Mutating a minibinder against a SnoaL-like protein

The starting design is a 72-residue minibinder that lays a strand alongside its target, a SnoaL-like domain-containing protein from Micrococcaceae. All structures and outcomes here are computed, and none has been checked by experiment.

Target sequence: MTEPTPSQKFHAIITAIATGELEALDSLVRYDIVDHNLIPAQGDGRPGLKYWAKSLRQAIPDLTGTVQDTVAEANKVAGRVQWAGTHSGDYMGVAATDAWIEFESFYILHFSDGLAVEWWDGTDTRQALRQAGATLTLPSPDREGSRW

Starting design: MRREDFDSDEEYEEFYRYLRENYLLVVTPNGVSLLGPDNYVPVNGRNMSEEEKDRAEEKLLEWARRQFRALR

In silico complex, binder last:
Amino acid sequence: MTEPTPSQKFHAIITAIATGELEALDSLVRYDIVDHNLIPAQGDGRPGLKYWAKSLRQAIPDLTGTVQDTVAEANKVAGRVQWAGTHSGDYMGVAATDAWIEFESFYILHFSDGLAVEWWDGTDTRQALRQAGATLTLPSPDREGSRW
Amino acid sequence: MRREDFDSDEEYEEFYRYLRENYLLVVTPNGVSLLGPDNYVPVNGRNMSEEEKDRAEEKLLEWARRQFRALR
Repeated sequence: MTEPTPSQKFHAIITAIATGELEALDSLVRYDIVDHNLIPAQGDGRPGLKYWAKSLRQAIPDLTGTVQDTVAEANKVAGRVQWAGTHSGDYMGVAATDAWIEFESFYILHFSDGLAVEWWDGTDTRQALRQAGATLTLPSPDREGSRW
Repeated sequence: MRREDFDSDEEYEEFYRYLRENYLLVVTPNGVSLLGPDNYVPVNGRNMSEEEKDRAEEKLLEWARRQFRALR
């Protein structure tokens, strides 16, 4: 049996997140992994990543995640993931809307000794929120005719 | 907010730029949120009227002004 490739480990990580089987991350992600895109209240390391994954599943209890594409070289993998599910809980500070949402995330992972040690997350939050029926704007202090 | 609610036109313009550079305003029937680089600041409700949404937005803008002024 050969050791799993970075792409295969990426798939396993996404599967663990999507299914909520987060103990699987203990053999895929190093405890002191550096997550470069922490969400508010997320702590460092593997515990922080598990917090993020639990938060995602709490917002979307029927979450699915499908790896759409990967590009790997040496100990690095970039992956594109399609997430989907029902917006049934707070997501990114936005209260549940019960809408079906689909959005993509892009990740870059670096591996060392077979474990993920660095994590970058680029998620199209606007896509998800628009599908939930949100109006997204750049805020302005001045609205002509503002109400009090 | 209005320009006269600020110490100067310069402060108003700096706040306007600060606000647009750091936050996204998100409005649904169930809440109004400012999404910032370090936090999410919600005002939650249920089936909010346009008047309720406007008041929620004003509260969030006052919060953001306090953050802005704390940086100066």

In the binder's first strand, L25 and V27 form backbone hydrogen bonds with target T137 and T135. Its first helix rests on target L138 to P141, while N30, S33 and Y40 meet the target loop spanning M92 to A96. Each variant is made from the working design, the best so far, and compared with it.

1. Q: Binder Y16, in the first helix, lies against target S140 and P141; P42, in the third strand, grazes target G93; L71, in the second helix, has no steady target contact. How do Y16→W, P42→S and L71→S fare together?
A: The variant scores above the start and becomes the working design. W16 adds target P139, plausibly because its larger ring covers more of this proline-rich stretch. Binder L35 and N44 gain contacts with target G93 and A95. No single mutation can be credited.

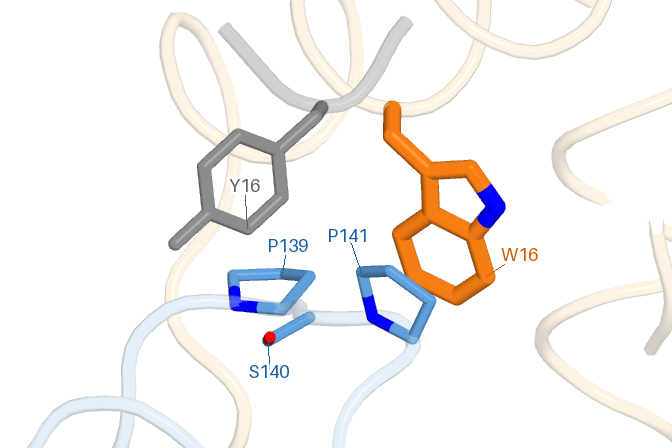
Y16→W beside target P139, S140 and P141, with the old side chain gray, the new one orange and target residues blue. Only one of the repeated predictions is pictured each time, with dashes for its possible hydrogen bonds; the discussion ignores those that don't recur across predictions.

2. Q: In the binder's first strand, L24 sits against target L136 and T137, V26 brushes a mostly hydrophobic patch including target V94 and L136, and V27 pairs with target T135. What follows from L24→R, V26→R and V27→L?
A: This variant scores far below the working design, with no reliably predicted complex. Two long, charged side chains may suit these hydrophobic surroundings poorly, though the mutations are not tested separately.

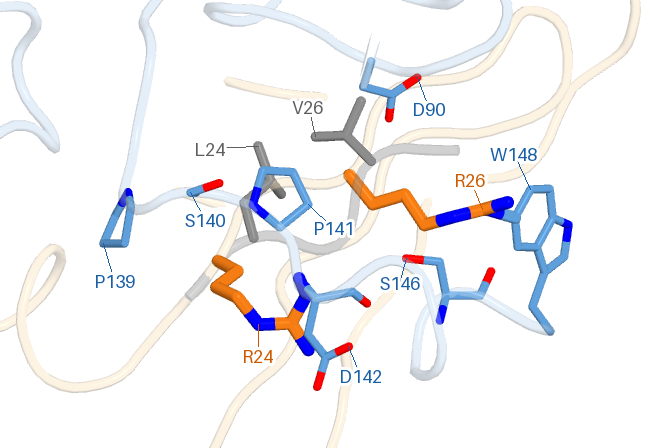
V26→R and L24→R, with target residues including D90, P139 and D142.

3. Q: Binder helix residue L19 rests on target P139, loop residue Y23 skims target L138 and P139, and loop residue N30 hydrogen-bonds to the backbone of target A96. What do L19→F, Y23→D and N30→Q do?
A: They score far below the working design and leave the binder's placement uncertain. Extra bulk, a charge beside nonpolar residues or an overlong hydrogen-bonding side chain could each be responsible.

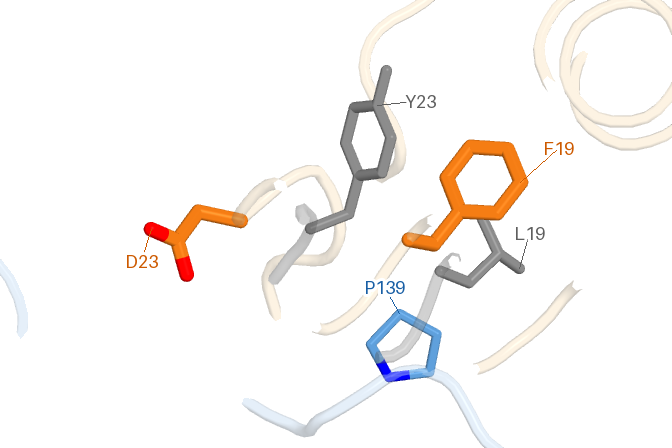
Y23→D and L19→F near target P139, with the variant laid onto the earlier design's pose.

4. Q: Besides Y23, the binder has S33 in its second strand, bonded to the backbone of target G93, and N39 in a loop, just touching target P40. How does Y23→W with S33→Y and N39→L compare?
A: It scores far below, and no dependable arrangement emerges. A tyrosine may not fit where serine approaches the target backbone, but the other mutations could also contribute.

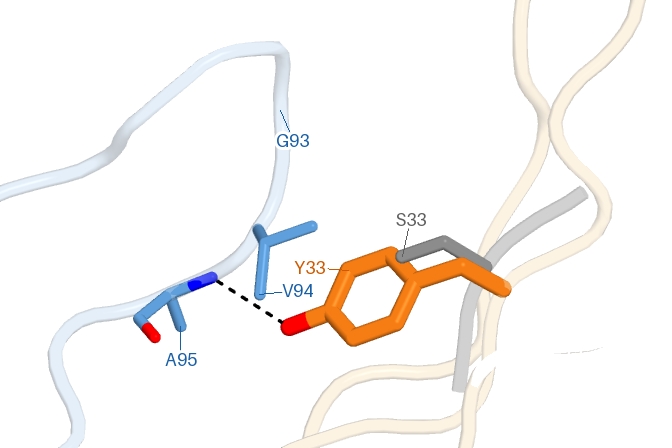
S33→Y beside target G93, V94 and A95.

5. Q: Binder Y23 only lightly touches target L138 and P139. What does Y23→M do alone?
A: The variant scores about level with the working design and is not kept. M23 settles against target P139, while binder L35 loses its contact with target G93. The aromatic ring appears dispensable.

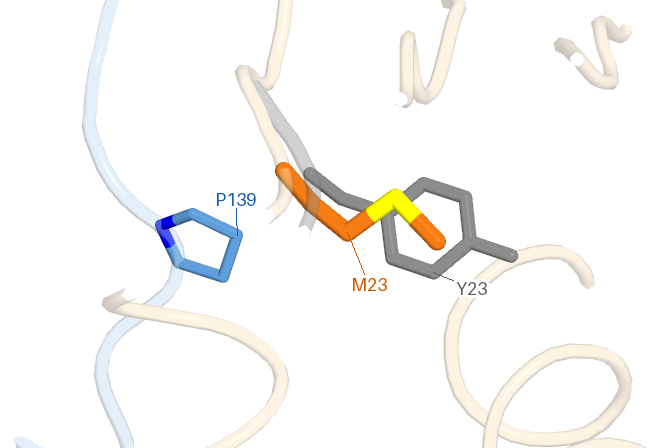
Y23→M beside target P139.

6. Q: Binder N44, in the third strand, lies against target A95. What comes of N44→I?
A: Scoring above the working design, this variant replaces it. I44 itself only grazes target D90 and A95. Elsewhere, binder V26 now rests on target L136, and binder T28 trades contact with target A134 for hydrogen bonds to the backbone of target A95 and A96. Isoleucine favors strands, so it may help by steadying the sheet.

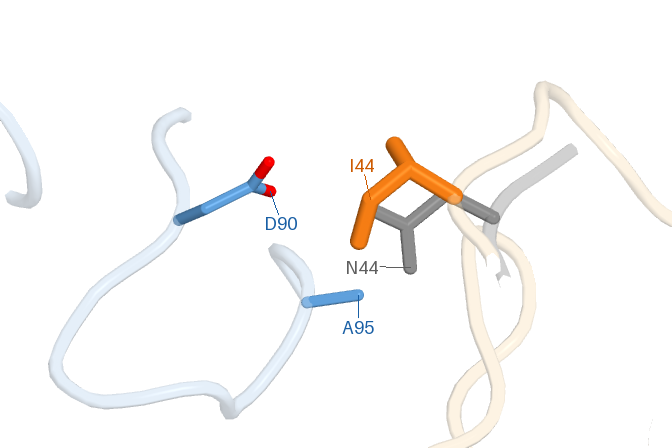
N44→I beside target D90 and A95.

7. Q: Binder Y40, also in the third strand, nestles against target P40, M92 and G93. How does Y40→H fare?
A: It scores far below the working design. H40 keeps target M92 and G93 but loses target P40, suggesting that the smaller, more polar ring cannot span the patch.

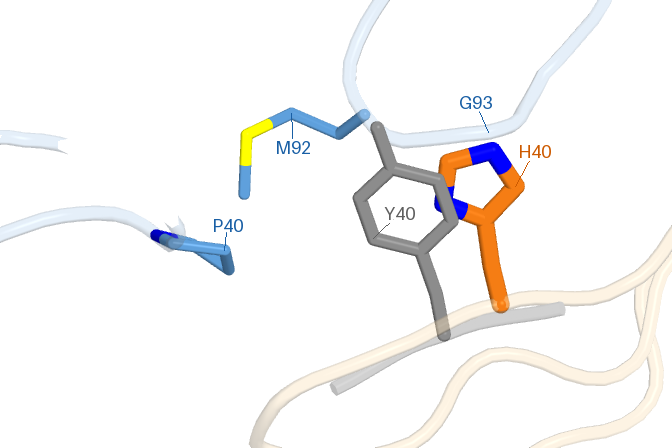
Y40→H with target P40, M92 and G93.

8. Q: What happens with Y40→R, at the binder position facing those same three target residues?
A: The result scores far below, without a trustworthy model of the complex. Arginine has length, but a flexible, charged chain is probably a poor substitute for a ring against proline and methionine.

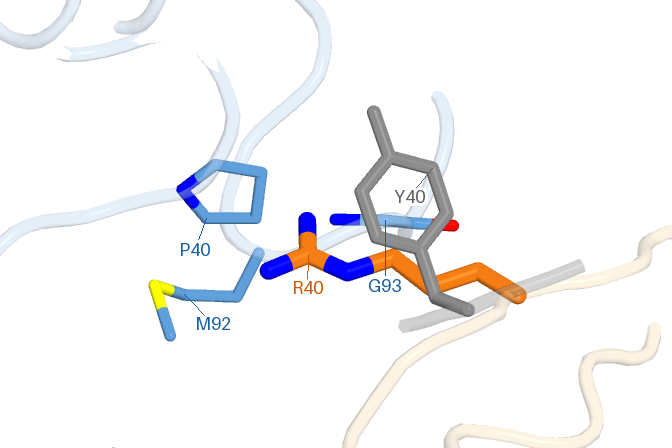
Y40→R with target P40, M92 and G93.

9. Q: And Y40→L, which offers that target patch an aliphatic side chain?
A: This too scores far below the working design, and its placement is unresolved. Hydrophobicity alone seems insufficient; all three replacements point to a need for tyrosine's broad aromatic ring.

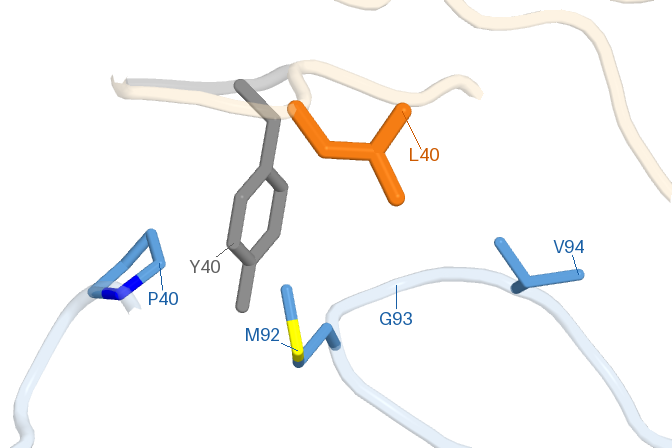
Y40→L with target P40, M92, G93 and V94.

10. Q: Binder L61, in the second helix, makes no lasting contact with the target. What is the effect of L61→A?
A: The variant scores far below the working design. Binder A61 and L60 now meet target W148, but binder L24 loses target L136 and T137, and binder T28 loses its bond to target A95. L61 may support the fold that positions the first strand.

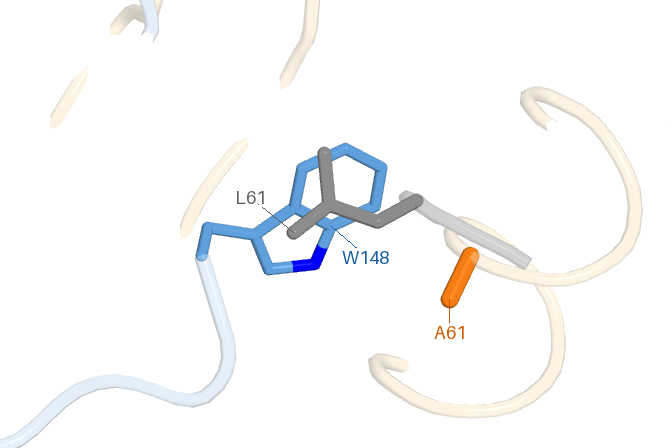
L61→A with target W148.

11. Q: The binder's terminal M1 brushes target W148, while L61 has no steady target partner. How do M1→W and L61→K fare?
A: Together they score far below, giving no convincing complex. A charge at 61 could disturb the binder's own packing, consistent with the alanine result, although W1 may share the blame.

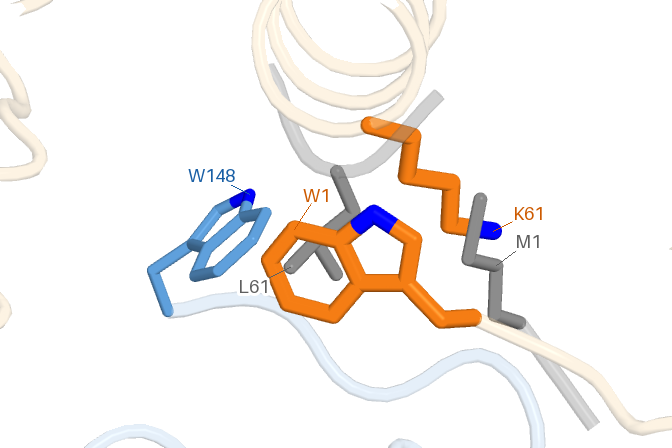
M1→W and L61→K with target W148.

12. Q: Binder G31, at the start of the second strand, just touches target A95. What does G31→L bring?
A: It scores far below the working design, and the binder finds no well-defined position. Glycine may allow a tight turn here, or there may be no room for a side chain.

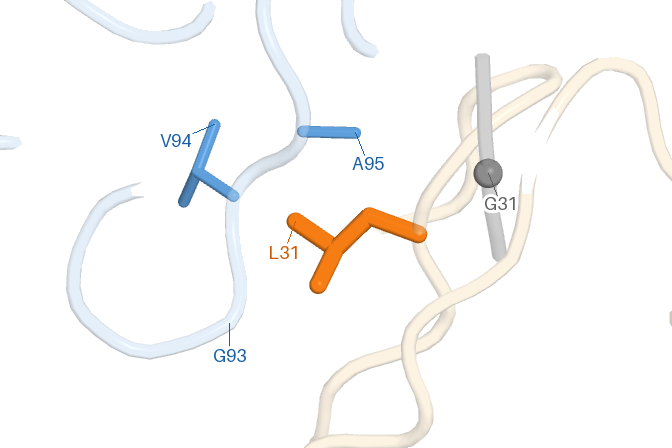
G31→L beside target G93, V94 and A95.

13. Q: Binder R2, near the terminus, has no steady target contact, and L25 pairs through its backbone with target T137. What about R2→E with L25→F?
A: The pair scores below the working design. F25 keeps the pairing and adds target P139, while E2 makes no steady contact. Other contacts are gained, but binder S42 loses a hydrogen bond to the backbone of target G93. These shifts do not clearly explain the decline.

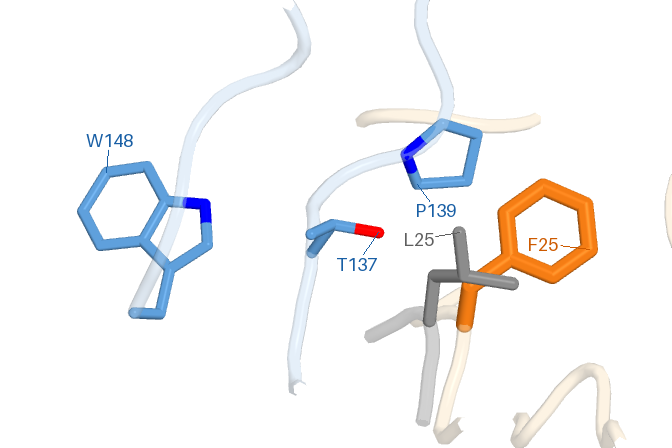
L25→F with target T137, P139 and W148.

14. Q: With binder Y23 skimming target L138 and P139, and L25 paired with target T137, how do Y23→M and L25→R compare?
A: The variant scores above the working design, and both mutations carry forward. R25 keeps the backbone pairing and adds another hydrogen bond to target T137. M23 touches as lightly as tyrosine did, and binder I44 closes onto target D90 and A95. Since Y23→M alone was neutral in an earlier design, arginine is the likelier contributor.

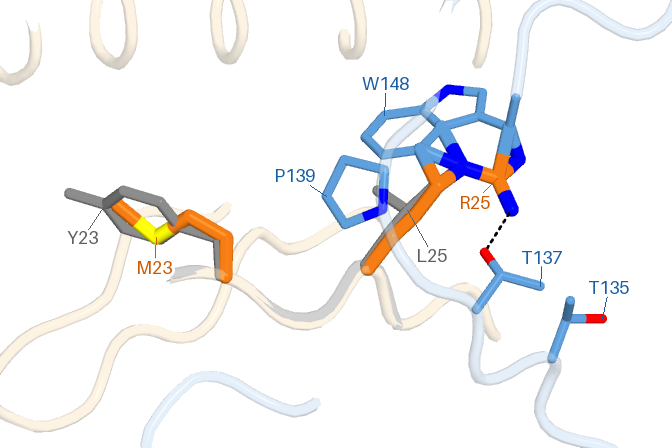
L25→R and Y23→M with target T135, T137, P139 and W148.

15. Q: Binder M23 grazes target L138 and P139, second-strand L35 rests on target G93 and V94, and second-helix L60 has no regular target contact. What results from M23→I, L35→I and L60→E?
A: The combination scores far below the working design, with no credible placement. Altered branching at 35 might spoil the fit, or the charge at 60 might unsettle the fold; the cause is not isolated.

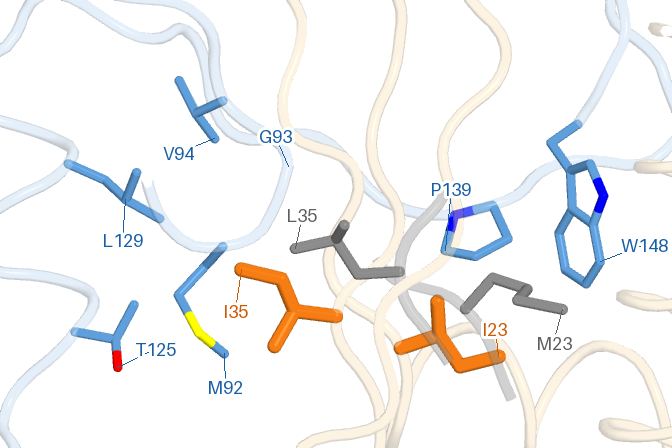
L35→I and M23→I, with target residues including G93, V94 and P139.

16. Q: Binder R25 holds target T137 by backbone pairing and an additional hydrogen bond. How does R25→T do?
A: It scores far below, and the complex is no longer predicted with confidence. Threonine suits strands and can hydrogen-bond, but is probably too short to stand in for arginine.

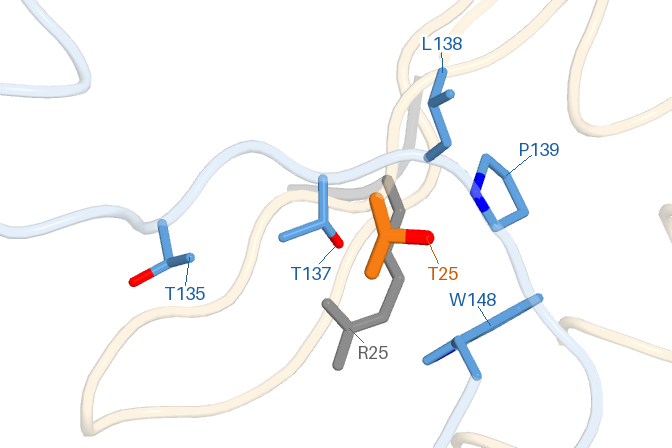
R25→T, with target residues including T135, T137 and P139.

17. Q: What about R25→M, placing a long, uncharged binder side chain opposite target T137?
A: Methionine scores far below the working design. The backbone pairing survives, but the extra bond disappears, as do binder R20's contact with target L138 and binder I44's with target D90 and A95. Arginine's polar tip probably matters, though that cannot be the whole explanation, since leucine served earlier without one.

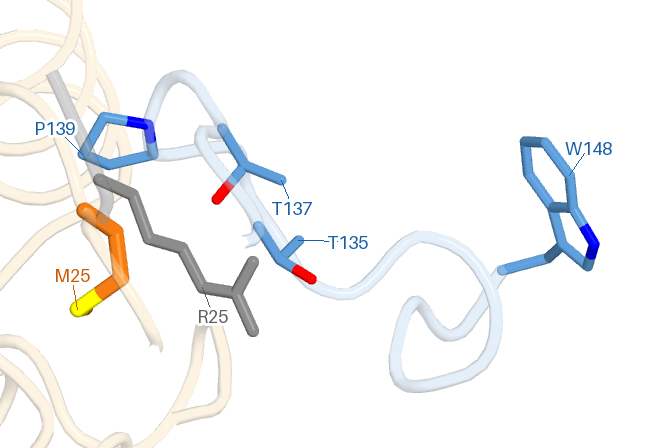
R25→M with target T135, T137, P139 and W148.

The best design overall is variant 14, which carries Y16→W, Y23→M, L25→R, P42→S, N44→I and L71→S. It scores far above the start, and its interface is confidently predicted.

Final design: MRREDFDSDEEYEEFWRYLRENMLRVVTPNGVSLLGPDNYVSVIGRNMSEEEKDRAEEKLLEWARRQFRASR

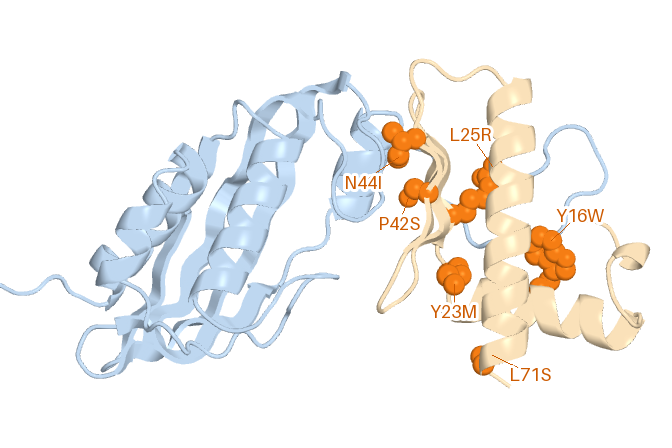
The whole final complex, with the target pale blue, the binder pale orange and side chains that differ from the start as orange spheres.

For this target, the predictions favor a binder strand paired with target T135 and T137 through positions 27 and 25, with arginine at 25 and hydrophobic L24 and V26 against target L136. Along target L138 to P141, the favored design places W16, L19 and R20, while position 23 accepts tyrosine or methionine.

At the target loop from D90 to D98, the modelled interface uses small polar binder residues, T28, N30, S33 and S42, for backbone hydrogen bonds, and nonpolar L35 and I44 for packing. Binder Y40 bridges to target P40 and outperforms every replacement tried.

The predictions argue for keeping binder G31 and L61 despite their scant target contact, and against histidine, arginine or leucine at 40 and threonine or methionine at 25. Charges at 24 and 26 and bulk at 33 also look best avoided, though that evidence comes only from combined mutations.